Minibinder against the regulatory protein RecX, mutation by mutation

Target, regulatory protein RecX from Eubacteriales (possibly one domain of it): MDAALGYLGYRARTVREVERYLDEKQYGEYEIMQVIDRLAELGLVNDTAFAEEFVASRLRTKPVSRRHLREQLYAHELPREVIDEALSTITDETERANALEVAKKYAEQFASLPREEREQRVTKRVLARGFSYETVKNAMAELSLTASAEDGDAEETEIW
Starting binder, an 83-residue minibinder: PTEEELIQRAALRVGFNKLANEFLRARAAGEDPYSPEVRAMARELLELGPDVPLDEIIRMGEASHSPDELRAMRPLLEEVARE

The predicted pose of the binder on its target:
């Protein structure tokens, strides 16, 4: 119990993360189950809340693609159903809007650069957030920064 | 530290993250982040640790929130603490 409480005092953890931590501390499986049940009763571990807060925080501060969010949530060892539910509010339209928001932010940040260099840097930054090439291309076209370069210039496209 | 103190620390972190998520969501949406619901959450949070300094409670959010986000929340907690 005390080891798990100390582990939770630093940051939010998933059920499986707490179980693994206690297993590494050589607690027995029955003891771990009892600790998890007690922590859930106290509201100190909750996978649904973890996933919802994780997604909200990432999209608020540094938007990334739905695919990147899924990978990040999976790394926390959440059940697939919990991950799917947390991501269910991110439609394709929301994903495109997030990519556009990221592109606008970088376009403003690089506003002093020549158009070609600005376009290249913005594209690289948005791709790095895990958005698909098509999504990034459409976002750049909507900003009126790079409509011609994205459609016909495959030799200038790099995978980041 | 006692088990009771460990429970309090974990509960404060959970409560702070819950408060922060709603406060920051409202702010990002252009809504009033000082809603009655947010203030009630802040009161509940402070009641969990009446002897815990505000600086320590806010520090519990460092793992999940940026310095700018934490700075934005301090006035809310100070206002509610004065009640």

RecX is best known for modulating the recombinase RecA. Every structure and binding outcome below is computed, not measured, so whether any of these designs really binds is unknown.

The target's site is mostly helical. It has a greasy part (Leu5, Leu8, Leu42, Leu44), acidic residues (Asp2, Glu52, Glu53) and basic ones (Arg11, Arg38, Arg60). In the starting model, the binder's first helix does most of the work. Its Glu3 forms a salt bridge with target Arg38, Leu6 and Ile7 sit against Leu5, Arg13 hydrogen-bonds to the backbone of Leu8, and Ala10 and Val14 cover Leu44. Further along, Asn21 meets Glu53 and Leu24 rests on Arg60. From the fourth helix, Glu69 forms a salt bridge with Arg60. Each candidate below is compared with the current lead, which at first is the starting design.

1. Candidate 1 carries arginine 13 to phenylalanine, lysine 18 to glutamate and leucine 24 to tryptophan. According to the prediction, this variant binds the target far worse than the current lead, which stays. In the lead, Arg13 holds the backbone of Leu8 and lies against Arg11 and Ala12, Lys18 just grazes Glu53, and Leu24 covers Arg60. The variant's model settles on no reliable bound arrangement, so its new contacts can't be read. Glutamate 18 would put a negative charge near Glu53, which may contribute.

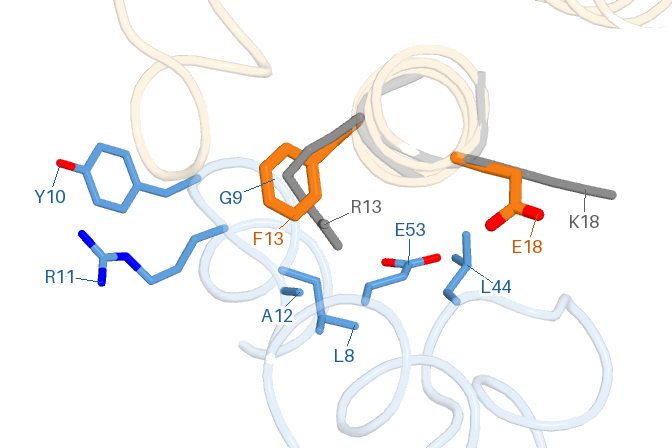
Arginine 13 to phenylalanine and lysine 18 to glutamate, laid onto the earlier design's pose, with the old side chains gray, the new ones orange and target residues including Leu8, Arg11 and Glu53 blue. Dashes in these pictures mark polar contacts in a single prediction; the discussion ignores those that don't recur across predictions.

2. Next come lysine 18 to arginine, asparagine 21 to histidine and proline 75 to glutamate. Together, these changes seem to help in the prediction, and this candidate becomes the current lead. Where Lys18 only grazed Glu53, Arg18 is modelled in salt bridges with both Glu52 and Glu53. His21 now rests against both glutamates, where Asn21 met only Glu53. Residue 75 has no steady target contact before or after. A positive side chain beside two acidic ones is a plausible reason, though the mutations aren't tested separately.

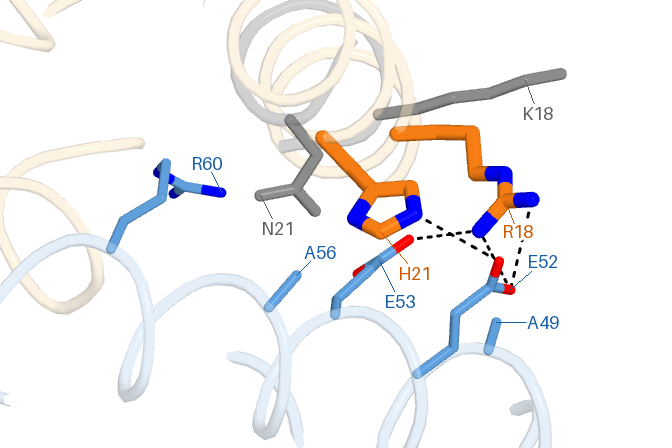
Asparagine 21 to histidine and lysine 18 to arginine, near target residues Glu52, Glu53 and Arg60.

3. This candidate has alanine 11 to leucine, arginine 13 to lysine and valine 14 to proline. Summary for the trio: a large predicted setback, so the lead stays. Arg13 in the lead hydrogen-bonds to the backbone of Leu8, Gly9 and Tyr10, Val14 covers Leu44, and Ala11 lightly brushes Leu44. None of the replacements can be placed with confidence. Proline generally disrupts helices, which may be part of the problem.

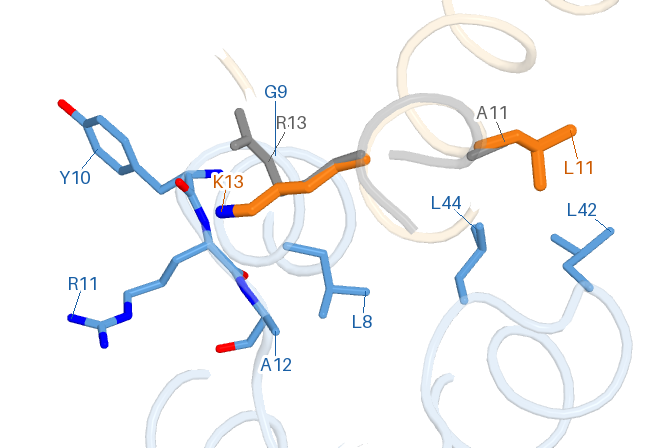
Arginine 13 to lysine and alanine 11 to leucine, laid onto the earlier design's pose, near target residues Leu8, Gly9, Tyr10 and Leu44.

4. Here the mutations are leucine 6 to tyrosine and arginine 18 to lysine. Following them, the target is predicted to be bound far worse than by the current lead, which is kept. Leu6 sits against Asp2 and Leu5, and Arg18 bridges to Glu52 and Glu53; the variant gives no trustworthy pose to compare. Tyrosine is bulkier and more polar than leucine, so it may suit the spot by Leu5 less well, but the pair isn't separated.

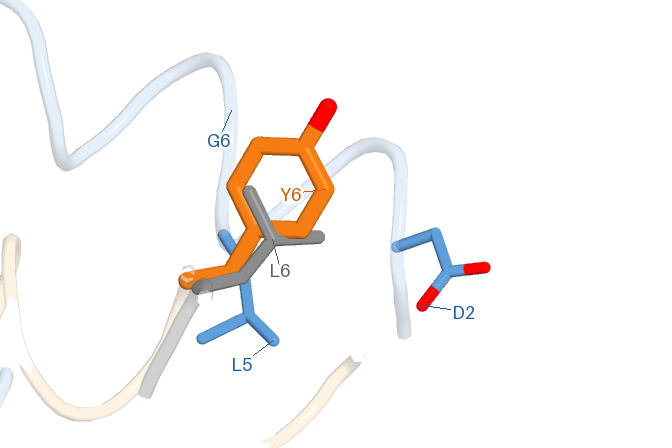
Leucine 6 to tyrosine, near target residues Asp2, Leu5 and Gly6.

5. Candidate 5 combines glutamate 3 to isoleucine, leucine 24 to glutamine and alanine 63 to valine. According to the prediction, it binds the target far worse than the current lead, which stays. Glu3 pairs with Arg38 despite lying close to the like-charged Asp2, Leu24 covers Arg60, and Ala63 has no steady contact. The model of the variant is too uncertain to show what replaces them. Isoleucine has no charge to offer Arg38, a likely part of the loss.

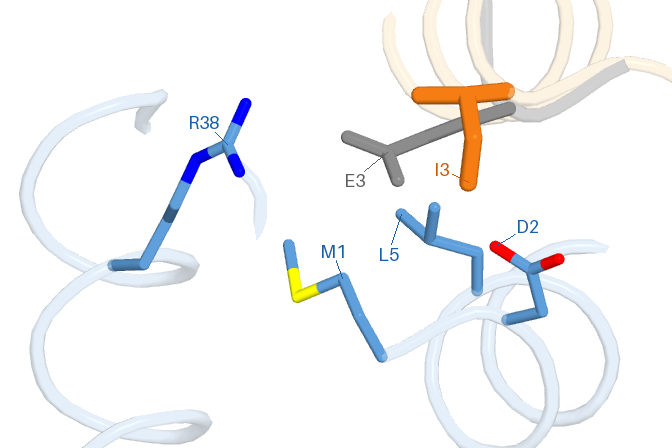
Glutamate 3 to isoleucine, laid onto the earlier design's pose, near target residues Asp2, Leu5 and Arg38.

6. The mutations are alanine 63 to glycine and glutamate 69 to alanine. The double change seems to hurt badly in the prediction, and the lead is unchanged. This time the pose is readable. Residue 63 has no steady contact either way, while Ala69 loses the salt bridge that Glu69 makes with Arg60. Arg18's salt bridges to Glu52 and Glu53 vanish as well. Alanine's lack of charge accounts for the lost Arg60 pairing, but glycine 63 may also matter.

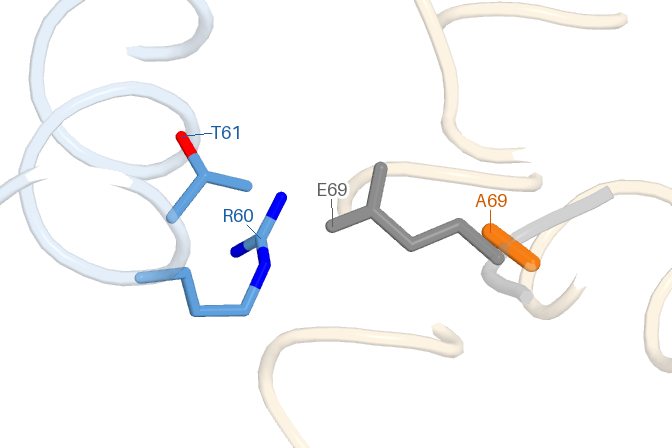
Glutamate 69 to alanine, near target residues Arg60 and Thr61.

7. Now leucine 6 to phenylalanine, isoleucine 7 to valine and histidine 65 to asparagine. Summary for this set: a large setback, as predicted, and the lead stays. Leu6 touches Asp2 and Leu5, Ile7 also covers Leu5, and His65 makes only a faint contact with Arg60. No dependable pose emerges for the variant. Phenylalanine is greasy like leucine but larger, so a size mismatch is possible.

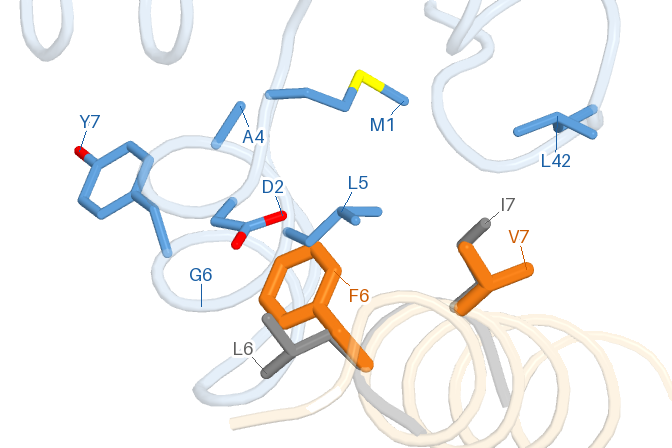
Leucine 6 to phenylalanine and isoleucine 7 to valine, laid onto the earlier design's pose, near target residues Asp2, Leu5 and Leu42.

8. This candidate takes alanine 28 to aspartate, isoleucine 58 to valine and serine 66 to threonine. Following these mutations, the target is predicted to be bound better than by the current lead, so this becomes the new one. Asp28 lightly reaches Arg60, where Ala28 had no contact, and Thr66 now sits against Thr61. Glu69 gains packing against Arg60, though the binder's Arg27 also comes close to that like-charged residue. Residue 58 stays out of contact. Aspartate's negative charge near Arg60 may help, but the credit is shared.

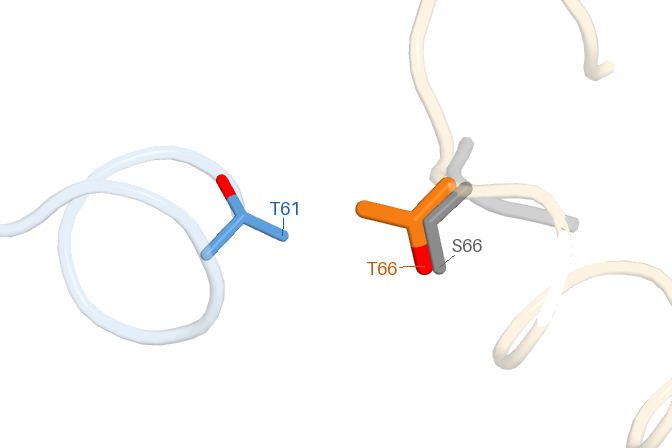
Serine 66 to threonine, near target residue Thr61.

9. Valine 14 to isoleucine, leucine 24 to asparagine and alanine 63 to glutamine go in together. According to the prediction, the variant binds the target far worse than the current lead, which remains. In the lead, Val14 covers Leu44, Leu24 covers Arg60 and Ala63 now rests on Arg11. The replacements have no reliable pose. Isoleucine is only slightly larger than valine, yet that bulk may be unwelcome at Leu44.

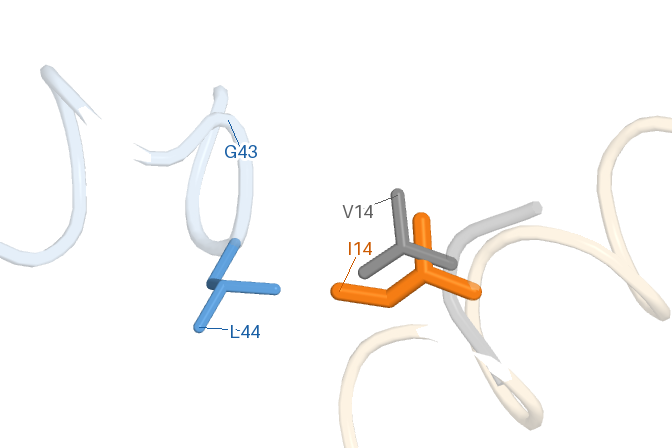
Valine 14 to isoleucine, near target residues Gly43 and Leu44.

10. The pair is alanine 63 to aspartate and aspartate 68 to glutamate. In the prediction, the change seems to do almost nothing, and the lead isn't replaced. Asp63 touches Arg11 more lightly than Ala63 does, residue 68 stays clear of the target, and Arg27 is no longer close to Arg60. Aspartate's opposite charge may make up for the thinner contact with Arg11.

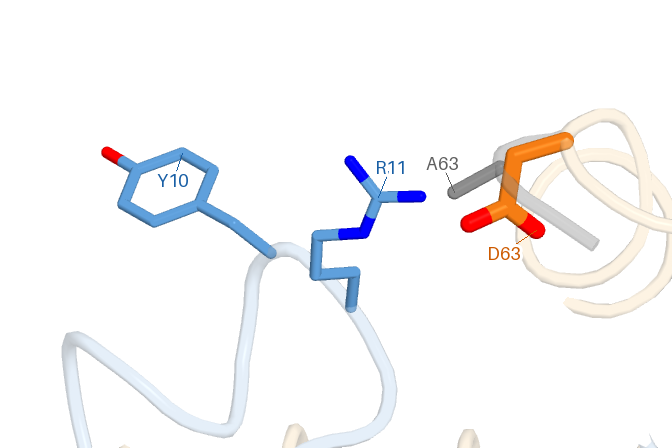
Alanine 63 to aspartate, near target residues Tyr10 and Arg11.

11. Valine 14 to isoleucine appears again, now with arginine 18 to lysine and leucine 24 to glutamine. Summary for the triple: a large predicted setback, with the lead kept. At stake are Val14 on Leu44, Arg18's salt bridges to Glu52 and Glu53, and Leu24 on Arg60. The variant has no pose worth reading. Lysine keeps the positive charge, so lost charge can't be the explanation at 18, and the cause stays open.

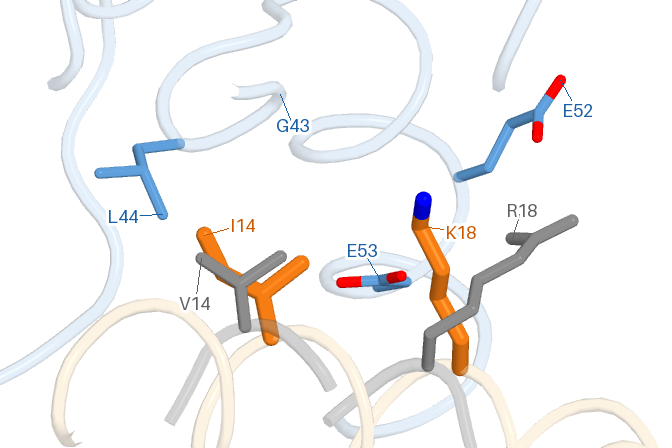
Valine 14 to isoleucine and arginine 18 to lysine, near target residues Leu44, Glu52 and Glu53.

12. Here are glutamate 3 to glutamine, leucine 24 to isoleucine and glutamate 69 to valine. Following them, the target is predicted to be bound far worse than by the current lead, which stays. Gln3 hydrogen-bonds to Asp2 and touches Met1 but loses the Arg38 salt bridge. Ile24 still covers Arg60, while Val69 has no steady contact. Arg18's salt bridges and His21's contact with Glu52 also go, though Asn17 gains a hydrogen bond to Glu53. Removing two negative charges that face target arginines is the likeliest reason.

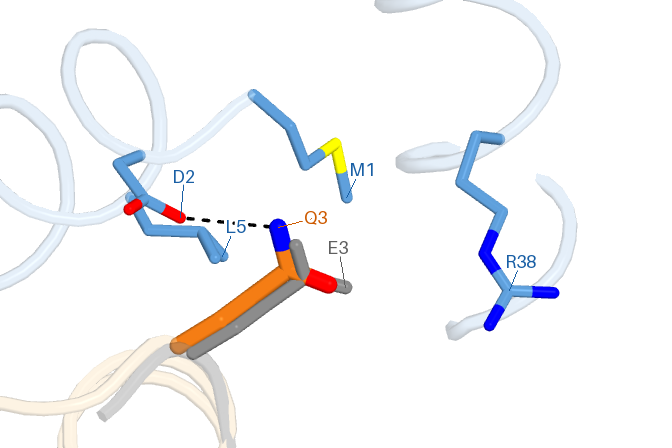
Glutamate 3 to glutamine, near target residues Met1, Asp2 and Arg38.

13. Glutamate 3 to isoleucine returns, paired with arginine 27 to tyrosine. According to the prediction, this variant binds the target far worse than the current lead, so nothing is carried forward. Glu3 holds Arg38, whereas Arg27 merely sits near the like-charged Arg60. No firm pose shows the new side chains. Losing the charge partner of Arg38 again looks costly, even with Arg27's repulsion removed.

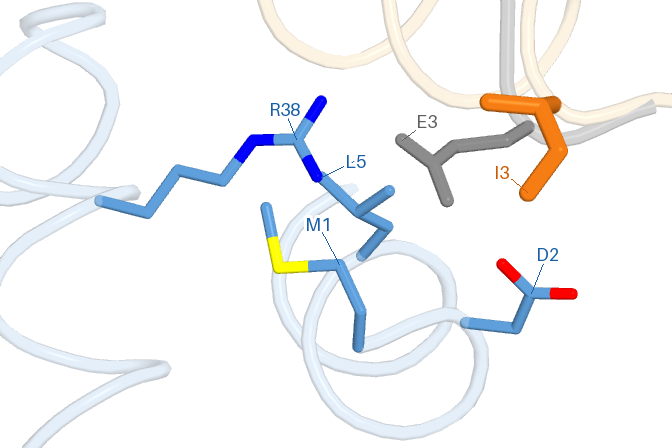
Glutamate 3 to isoleucine, laid onto the earlier design's pose, near target residues Asp2, Leu5 and Arg38.

14. The mutations are leucine 6 to asparagine, arginine 13 to threonine and asparagine 17 to tyrosine. Together they seem to hurt a great deal in the prediction, and the lead stands. Asn6 keeps Leu5 but loses Asp2. Thr13 still hydrogen-bonds to the target backbone, at Gly9, but no longer touches Ala12. Tyr17 gains contact with Arg11 and Ala12, while Arg18 loses its salt bridge to Glu52. Polar asparagine is a poorer match than leucine for greasy Leu5, one possible factor among three.

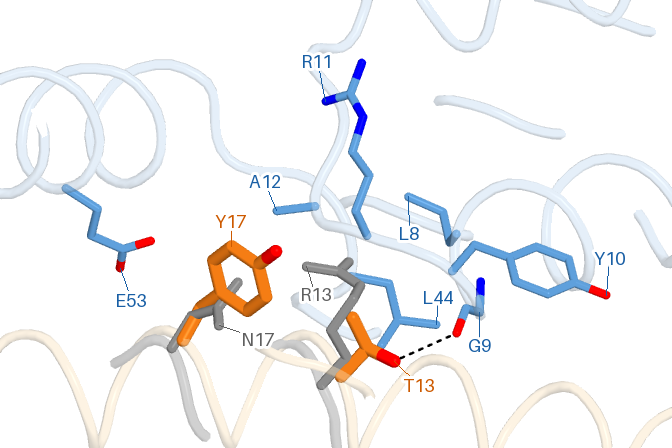
Arginine 13 to threonine and asparagine 17 to tyrosine, near target residues Gly9, Arg11, Ala12 and Glu53.

15. Leucine 24 to asparagine comes with aspartate 28 to lysine. Summary for the pair: a plain setback by prediction, and the lead is retained. Asn24 still rests on Arg60, but Lys28 loses the light touch Asp28 had there, and Arg27 moves out of Arg60's reach. Lysine shares Arg60's positive charge, which may explain part of the loss.

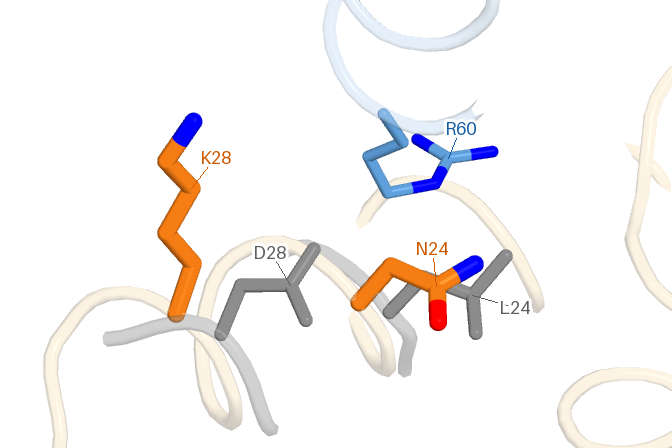
Leucine 24 to asparagine and aspartate 28 to lysine, near target residue Arg60.

16. This one has arginine 13 to lysine, leucine 24 to arginine and threonine 66 to proline. Following the three mutations, the target is predicted to be bound far worse than by the current lead, which holds. The lead's Arg13 grips the backbone of Leu8 and Arg11, Leu24 covers Arg60 and Thr66 meets Thr61. The variant has no credible pose. Arginine 24 would bring a like charge to Arg60, a plausible contributor.

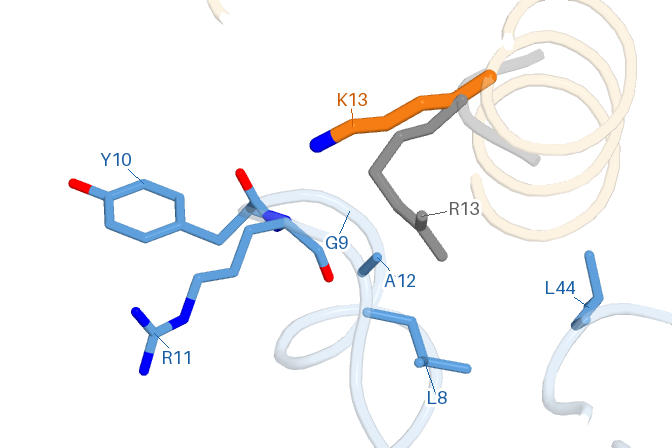
Arginine 13 to lysine, near target residues Leu8, Arg11, Ala12 and Leu44.

17. Asparagine 17 to aspartate is combined with proline 50 to serine. According to the prediction, the variant binds the target better than the current lead and replaces it. The contacts don't explain why. Asn17 barely met Ala12 and Glu53, and Asp17 lies close to the like-charged Glu53, which should be unfavorable if anything. Residue 50 has no steady contact either way, and a hydrogen bond from the backbone of the binder's Ser64 to target Ser57 disappears.

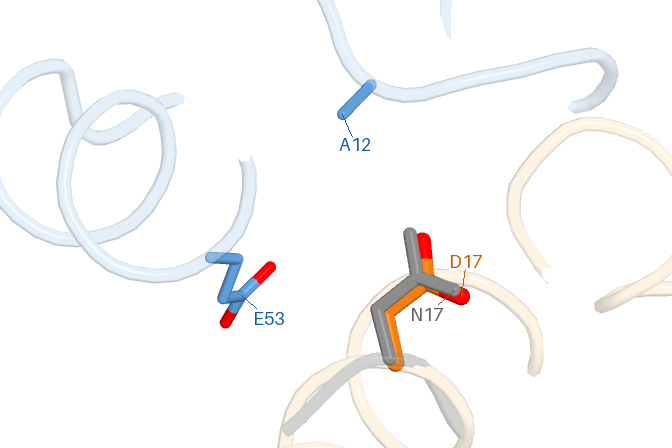
Asparagine 17 to aspartate, near target residues Ala12 and Glu53.

That last candidate is the overall best, and it is predicted to bind far better than the starting design.

Final binder: PTEEELIQRAALRVGFDRLAHEFLRARDAGEDPYSPEVRAMARELLELGSDVPLDEIVRMGEASHTPDELRAMRELLEEVARE

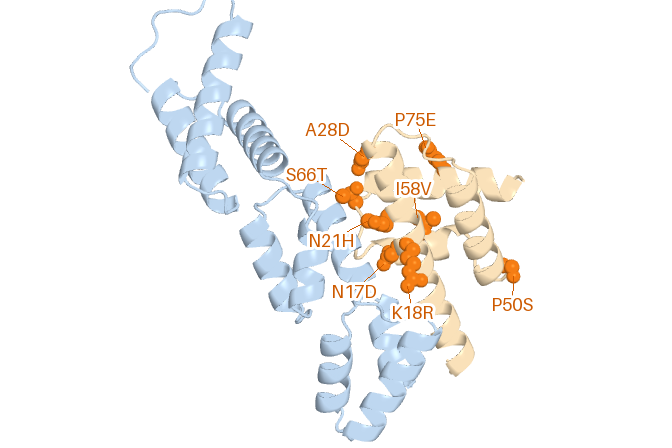
The whole final complex, with the target pale blue, the binder pale orange and the side chains that differ from the start shown as orange spheres.

What does this target want from a binder? The predictions favor a first helix with a greasy face: leucine at 6, isoleucine at 7 and valine at 14, against Leu5 and Leu44. Every candidate that alters them does far worse, though always alongside other mutations. Arginine at 13 looks valuable for its hold on the target's backbone; phenylalanine, lysine and threonine all appear there only in losing sets.

Charge matters at the edges. Keep glutamate at 3 for Arg38 and at 69 for Arg60, since no set that removes either does well. Arginine at 18 and histidine at 21 arrive together in a better design beside Glu52 and Glu53, so their shares are unknown. Leucine at 24 is the safest choice over Arg60, although asparagine and isoleucine can still touch it. Aspartate at 28 and threonine at 66 also belong to a favored set.

Avoid uncharged replacements at 3 and 69, and be wary of extra positive charge near Arg60 or of reshaping the greasy face. Treat aspartate 17 as a favorable prediction without a clear reason, not as a rule about placing acids beside Glu53.